An arginine stands out at this site on a SufE family protein from Chlamydiia, offering a positive charge among polar loops and hydrophobic side chains. Facing it is a two-helix minibinder of 67 residues.

Target sequence: MDNSSCLAKQDQLKKLFEGLPSQEERYQKIIAMGRAAKPLDACKRTEDRLVPGCQSLLYLDVSLIDGRLFLQAYSDALISSGLAELLIQVYQGEPPQSVIHCPPLFLKELGILSSLSPSRANGLKSLYEKLQKESLKFIASPL

Starting binder: SVDEQIQIIDKKIDKNFEKYEAKKRKLEKTIKSEKKLRKAILKAWEKMAKKEKKLDDQIEEAIFENN

Predicted starting complex, target first:
């Protein structure tokens, strides 16, 4: 299993947050990512796409196109959309096995989890767990 | 400072989430129907998420309006 693409994406995201000492600067970057993200269409904002355990209203669609993940999310809060985008950018276009074998360690390494409030850090964990669960369905049904 | 305002608001977000987690645990102990339990938890979660949205808007205001 070659995880180099996923690891490179994590390194690129780390660079975006390096040297941002204040919470204000970190949230500005997160909000900018939320604004730049293409939102999940309103017709797909269904109960089965909700991410339970997240502190915000967040929908995640996980689909497979040519054996690679296609991920879209929506939240009515830009900060939540931006946090979701951190995970989406790592796994967008990756095989579903990458979610299992290439965990998002960059969140710890940057201190993003320690600099966020506990509920936001738990929200990111819930989002990753939802992504894992949906990815496992694709792995379990390879035929 | 804006950082201090963000920390105060994030603390309120944490309290709001803690209230939801307590509500969820109470519902899990009292509602036996899986379908009714899922609906009740979703409703409690949506109420918590609505308040979180207002608090996130306050962070955006602190960053963009009052620097």
């Amino acid at each position: 299993m070659d995880n180099s693409s996923c690891l490179a994406k994590q390194d690129q995201l780390k660079k975006l947050f390096e040297g941002l000492p204040s919470q204000e600067e970190r949230y500005q970057k997160i909000i900018a990512m939320g604004r730049a993200a293409k939102p999940l269409d309103a017709c797909k904002r269904t109960e089965d796409r909700l991410v339970p355990g997240c502190q915000s209203l967040l929908y995640l669609d996980v689909s497979l196109i040519d054996g690679r993940l296609f991920l879209q999310a929506y939240s009515d809060a830009l900060i939540s959309s931006g946090l979701a985008e951190l995970l989406i950018q790592v796994y967008q276009g990756e095989p579903p096995q990458s979610v299992i074998h290439c965990p998002p360690l960059f969140l710890k390494e940057l201190g993003i989890l320690s600099s966020l409030s506990p509920s936001r850090a738990n929200g990111l964990k819930s989002l990753y767990e939802k992504l894992q669960k949906e990815s496992l369905k694709f792995i379990a049904s390879p035929l | 400072s804006v950082d201090e305002q963000i920390q105060i608001i994030d603390k309120k977000i944490d309290k709001n989430f803690e209230k939801y987690e307590a509500k969820k645990r109470k519902l899990e102990k009292t509602i036996k129907s899986e379908k009714k339990l899922r609906k009740a938890i979703l409703k409690a979660w949506e109420k918590m998420a609505k308040k979180e949205k207002k608090l996130d808007d306050q962070i955006e205001e602190a960053i963009f309006e009052n620097n």

All structures and outcomes here are computed predictions, untested by experiment. Each round is compared with the working design, the best so far.

## Round 1

Q: Is D3H+L42S+E52Q predicted to strengthen or weaken binding?

A: To weaken it greatly, leaving no reliable pose. Originally, binder Asp3 hydrogen-bonds to the backbone of target Gln23 and Glu24, Leu42 grazes the target, and Glu52 forms a salt bridge with target Arg120. No single replacement can be blamed.

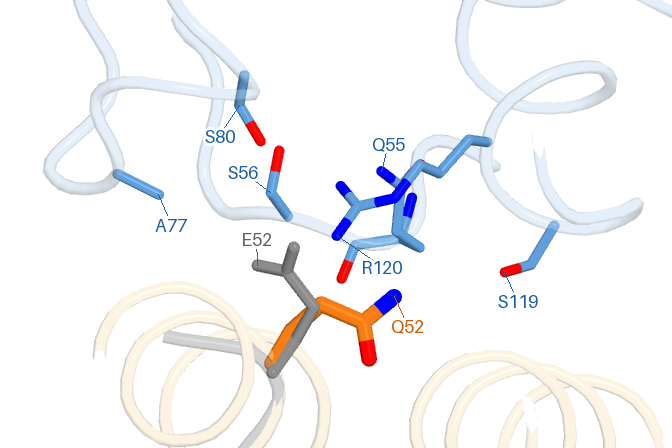
E52Q laid onto the earlier pose, with the old side chain gray, the new one orange, and target residues including Gln55, Ser56 and Arg120 blue. Here and below, any dashes link polar atoms that lie close in one sampled model; the text follows the consensus of the predictions, so the two can differ.

## Round 2

Q: Would V2Y+W45Y+I59W be a step backward?

A: Yes, predicted binding worsens sharply, and placement becomes uncertain. The replacements enlarge binder Val2, beside target Glu24, and Ile59, against target Tyr27 and Ile79, while removing Trp45 from target Leu50, Val51 and Leu57. Crowding is plausible, but their effects cannot be separated.

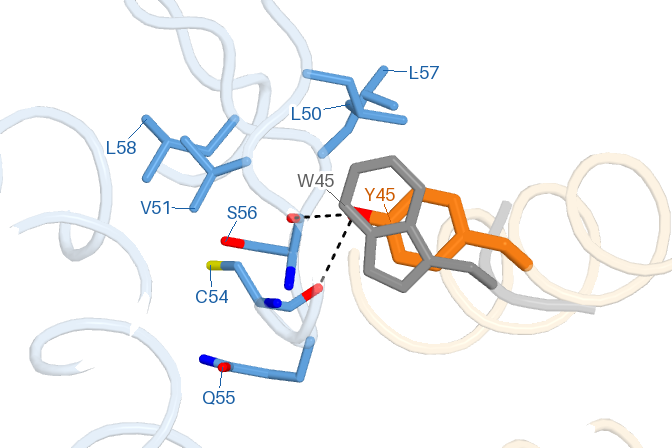
W45Y near target Leu50, Val51, Cys54 and Leu57.

## Round 3

Q: Is D56W likely to make the binder stickier?

A: No, it is predicted to be far less sticky, with no convincing pose. Binder Asp56 lies against target Ala77 and Ile79 and pairs with Arg120. Tryptophan removes the charge and may not fit.

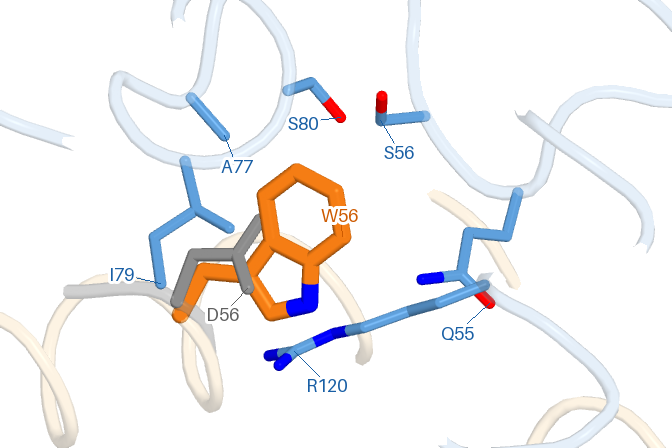
D56W near target Ala77, Ile79 and Arg120.

## Round 4

Q: What does I6W mean for target engagement?

A: Weaker predicted engagement. Binder Ile6 nestles against target Gln23, Glu24 and Tyr27, whereas tryptophan meets target Gln55 in a different pose. The original niche may be too small for it.

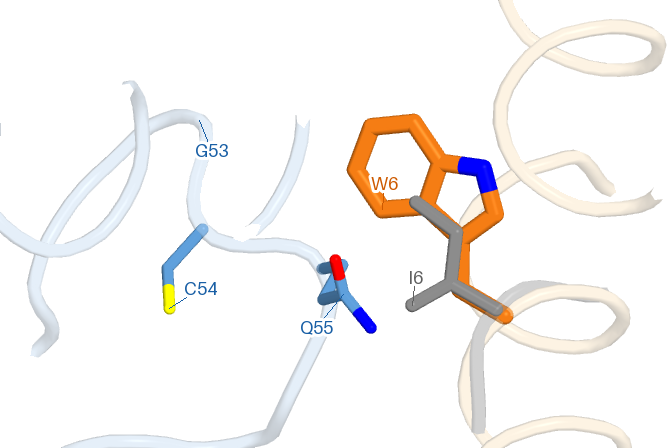
I6W near target Gly53, Cys54 and Gln55, with the old binder laid onto the new pose.

## Round 5

Q: Could K53M give the binder a tighter hold?

A: No, the modelled hold is much looser, without a dependable pose. Binder Lys53 rests against target Asp76 and Ala77. Methionine is similarly long but neutral, so a positive charge near that aspartate may matter.

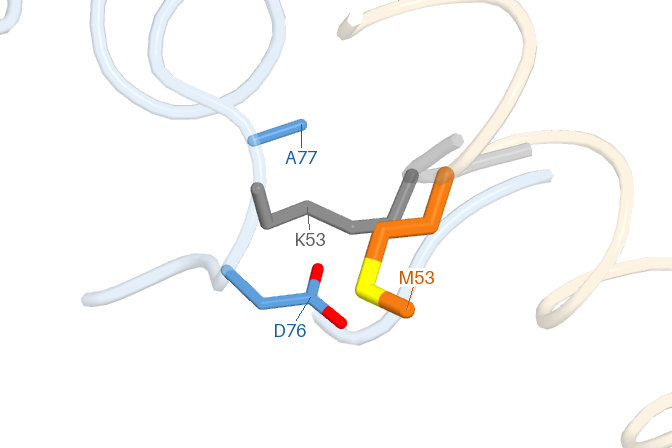
K53M beside target Asp76 and Ala77.

## Round 6

Q: What consequence does L42A have for binding?

A: Predicted binding becomes weaker. Binder Leu42 only brushes target Glu47 and Leu50, and alanine makes no lasting contact. Packing against target Tyr27, Leu50 and Ser56 also diminishes elsewhere, suggesting that leucine helps seat the binder.

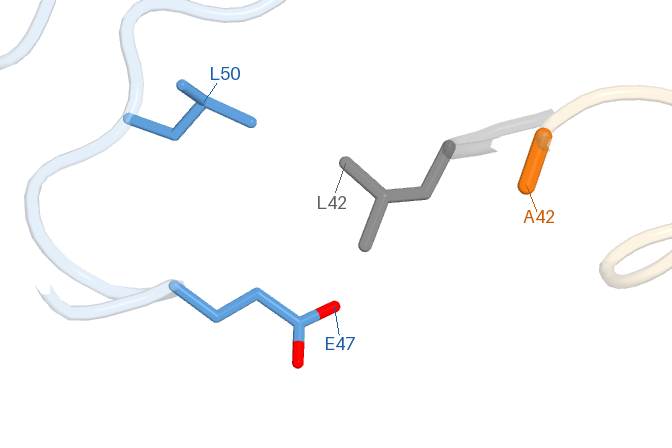
L42A beside target Glu47 and Leu50.

## Round 7

Q: Is D14N predicted to strengthen or weaken binding?

A: To weaken it. Binder Asp14 hydrogen-bonds to target Ser117 and Ser119, including the latter's backbone. Asparagine merely touches target Pro118, probably because an amide accepts those bonds less well than a carboxylate.

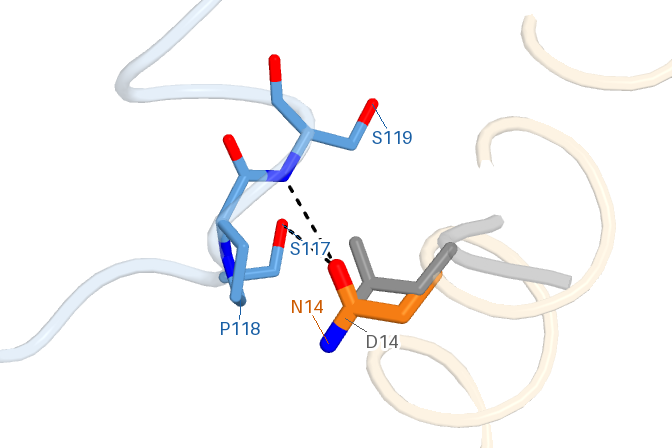
D14N beside target Ser117, Pro118 and Ser119.

## Round 8

Q: Would D14K be a step backward?

A: Yes, computed binding worsens greatly, and no reliable pose emerges. Lysine is long, positive and unable to accept binder Asp14's hydrogen bonds, which may explain why it fares worse than asparagine.

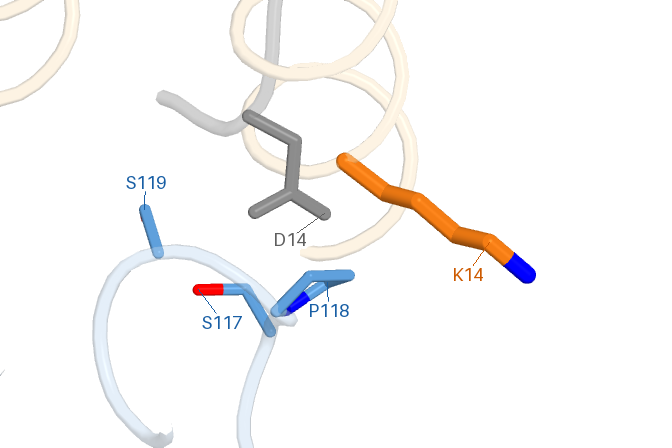
D14K beside target Ser117, Pro118 and Ser119.

## Round 9

Q: Is E46F likely to make the binder stickier?

A: Yes, it is predicted to be stickier. Binder Glu46 has no stable target contact, while phenylalanine reaches target Leu57, presumably burying more hydrophobic surface. Although binder Asp14 loses its packing with target Pro118, E46F joins the working design.

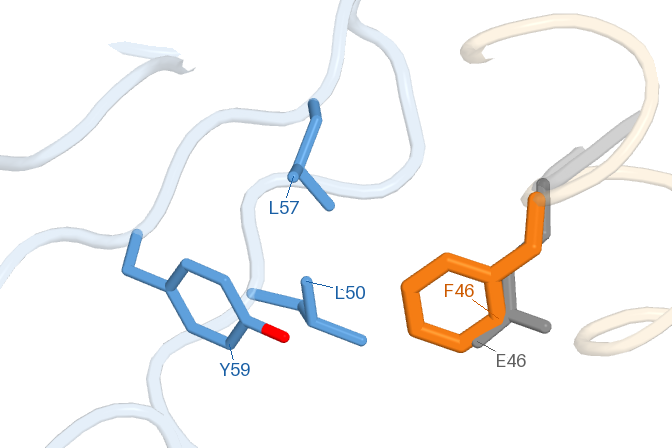
E46F near target Leu50, Leu57 and Tyr59.

## Round 10

Q: What does W45H mean for target engagement?

A: Stronger predicted engagement. Histidine keeps tryptophan's contact with target Leu50 and its hydrogen bond to the Cys54 backbone, gives up Pro52 and Leu57, and bonds to the Ser56 backbone. Binder Glu52 also regains its salt bridge with target Arg120. A smaller polar ring may suit this loop, and W45H is carried forward.

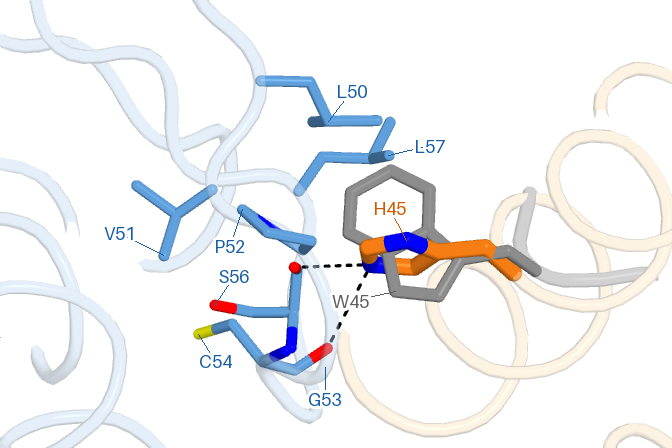
W45H near target Leu50, Pro52, Cys54 and Ser56.

## Round 11

Q: Could I9L give the binder a tighter hold?

A: No, the predicted hold stays similar. Neither side chain steadily touches the target, and binder Ile9 remains.

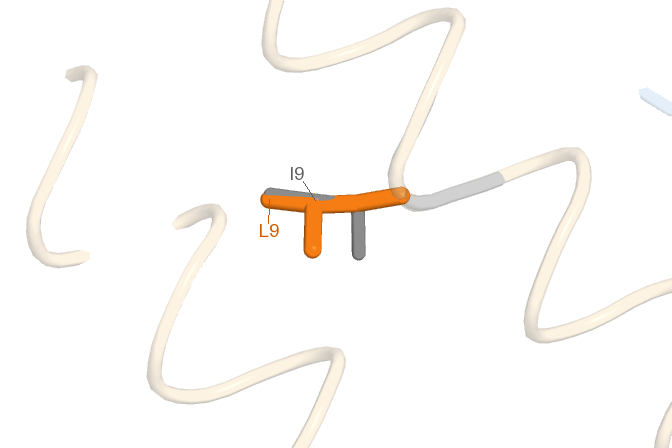
I9L, with no target residue close enough to draw.

## Round 12

Q: What consequence does L37A+E52N+F64E have for binding?

A: Predicted binding becomes stronger. Binder Asn52 trades glutamate's packing and its salt bridge with target Arg120 for hydrogen bonds to target Gln55. Binder Glu64 pairs with target Arg35, replacing phenylalanine's contacts with target Gln28 and Ile31, while position 37 stays off the interface.

Binder Ile13 and Asp56 also gain contact with target Gln55, and binder Glu60 bonds to the target's Leu78 backbone. Better polar matching may explain the gain, though no replacement earns individual credit. All three enter the working design.

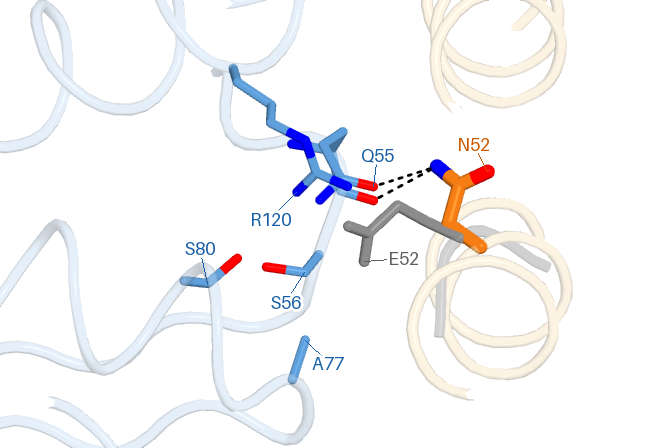
E52N near target Gln55, Ser56 and Arg120.

## Round 13

Q: Is D3H+A49M+D56Y predicted to strengthen or weaken binding?

A: To weaken it. Binder His3 bonds to target Gln23 but loses aspartate's backbone hydrogen bonds, and binder Met49 keeps alanine's partners. Binder Tyr56 replaces the salt bridge to target Arg120 with a hydrogen bond. Losing either aspartate could contribute.

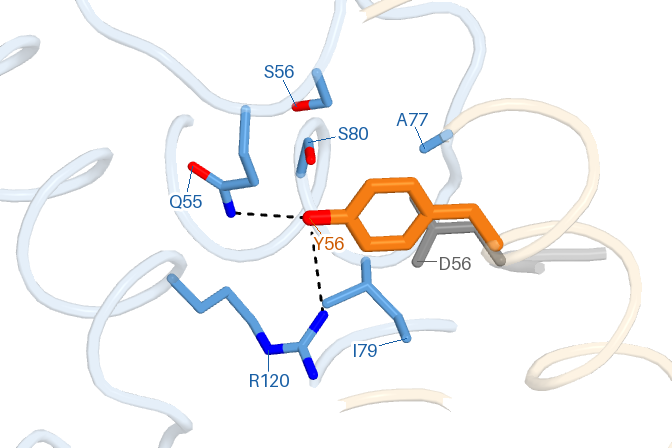
D56Y near target Gln55, Ser56, Ala77 and Arg120.

## Round 14

Q: Would V2I be a step backward?

A: No, the prediction is more like standing still. Both side chains touch target Glu24, so the extra carbon appears to add little. The binder keeps Val2.

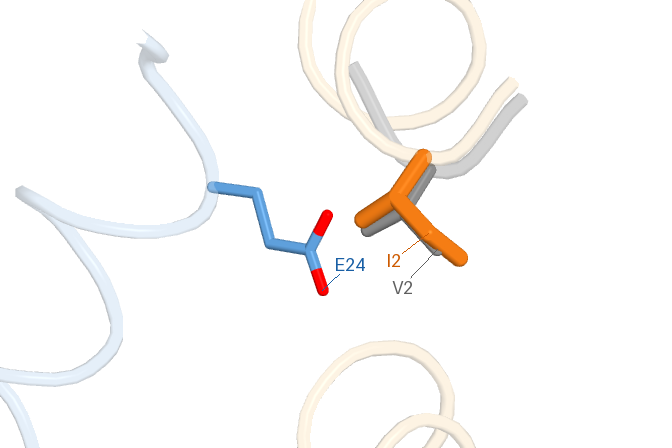
V2I beside target Glu24.

## Round 15

Q: Is I13N likely to make the binder stickier?

A: No, predicted binding is about unchanged. Asparagine replaces packing against target Gln55 with a hydrogen bond, but binder Asn52 and Asp56 lose theirs to that side chain. The effects may cancel, and binder Ile13 stays.

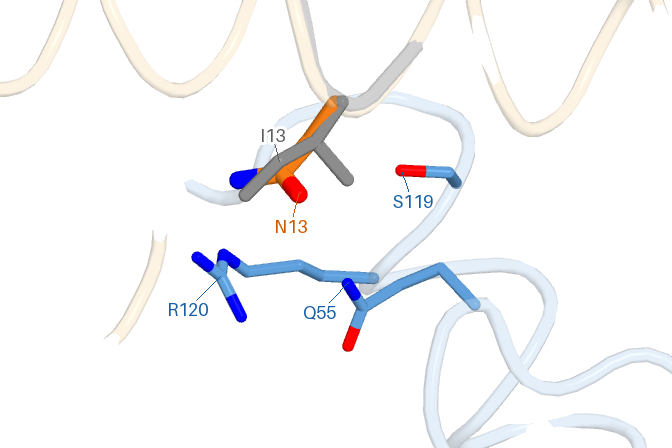
I13N near target Gln55, Ser119 and Arg120.

## Round 16

Q: What does I9L mean for engagement in the present working design?

A: Essentially no predicted change. Leucine again finds no lasting partner. Binder Asp10 gains packing with target Tyr27 while binder Asp14 loses it with target Pro118, and the replacement is dropped.

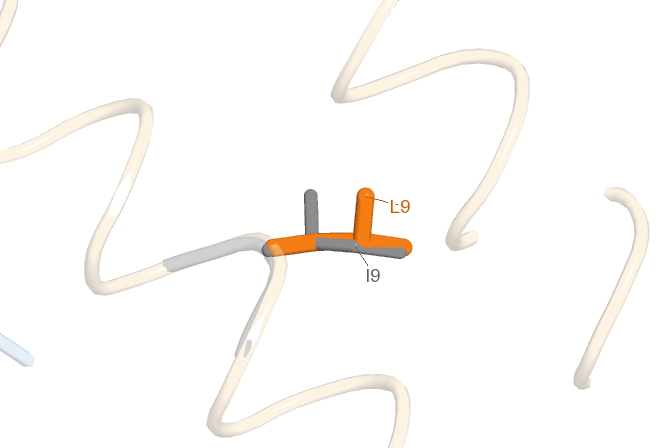
I9L, with no target residue within drawing range.

## Round 17

Q: Could D10N give the binder a tighter hold?

A: No, the modelled hold stays similar. Asparagine keeps the hydrogen bond to target Tyr27 and turns the salt bridge with target Arg120 into a hydrogen bond. Charge seems dispensable here, though binder Asp10 remains.

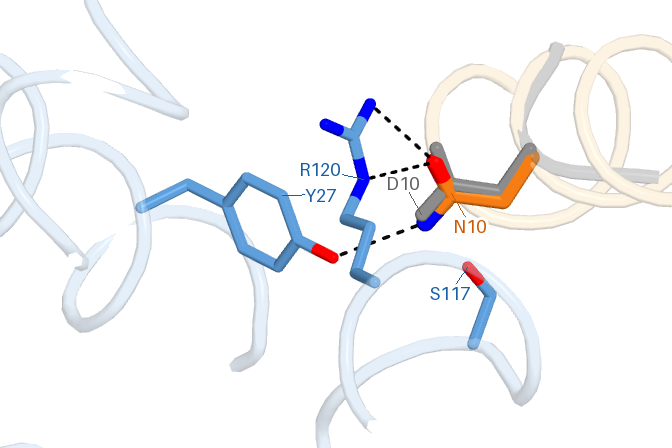
D10N near target Tyr27, Ser117 and Arg120.

## Round 18

Q: What consequence does I9L+D10E+R38K have for binding?

A: Practically none is predicted. Binder Glu10 preserves aspartate's links to target Tyr27 and Arg120 and adds a hydrogen bond to Ser117. Binder Lys38 loses arginine's salt bridge with target Glu47, and binder Leu9 stays uninvolved. None is kept.

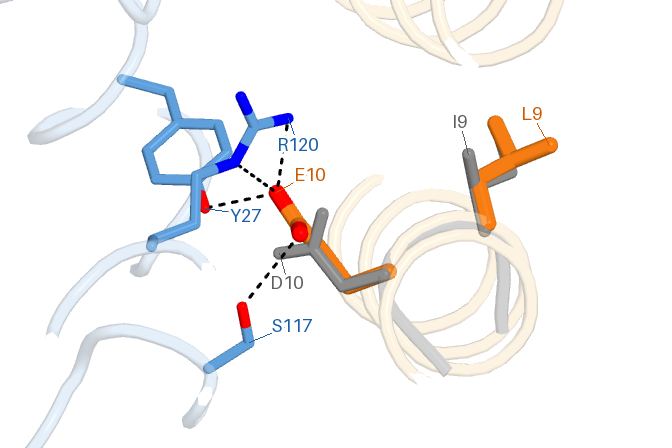
D10E+I9L with target Tyr27, Ser117 and Arg120.

## Round 19

Q: Is R38K alone predicted to strengthen or weaken binding?

A: Neither; predicted binding stays about the same. The salt bridge to target Glu47 disappears, suggesting that it contributes little. The working design keeps Arg38.

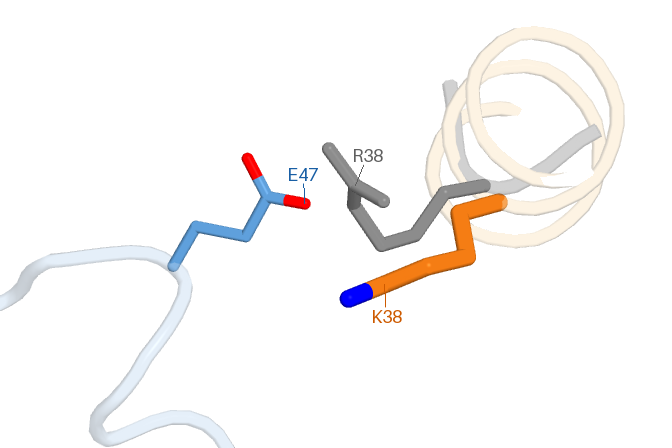
R38K near target Glu47.

## What the predictions favor

The best design overall comes from round 12. It carries L37A+W45H+E46F+E52N+F64E and ranks far above the start, with a confidently predicted interface.

Final binder: SVDEQIQIIDKKIDKNFEKYEAKKRKLEKTIKSEKKARKAILKAHFKMAKKNKKLDDQIEEAIEENN

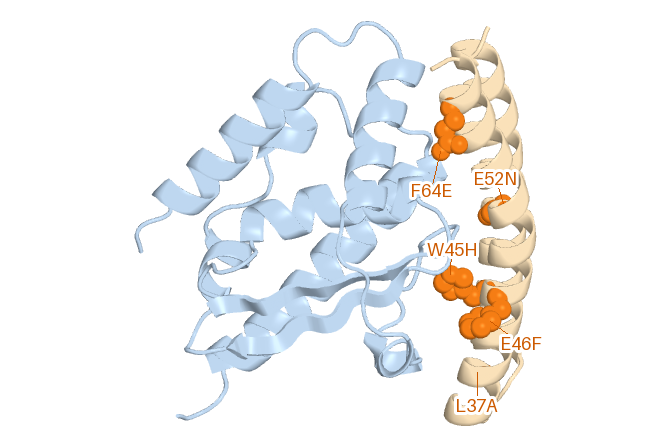
The final complex, with the target pale blue, the binder pale orange and side chains that differ from the start as orange spheres.

On the binder's first helix, the predictions favor a modest hydrophobic side chain at position 6, against target Tyr27, and aspartate at 14 for target Ser117 and Ser119. Binder position 10 accepts aspartate, asparagine or glutamate, each bonding to target Tyr27 and Arg120.

On the second helix, they favor leucine at 42, histidine at 45 for the target's loop backbone, phenylalanine at 46 for target Leu57, lysine at 53 near target Asp76, and aspartate at 56 for target Arg120. Binder Asn52 and Glu64, facing target Gln55 and Arg35, are supported only as a group with binder Ala37.

Conservative replacements at binder positions 2, 9 and 38 make little predicted difference. The changes to avoid are tryptophan at 6 or 56, shrinking Leu42, and removing the charge of Asp14 or Lys53.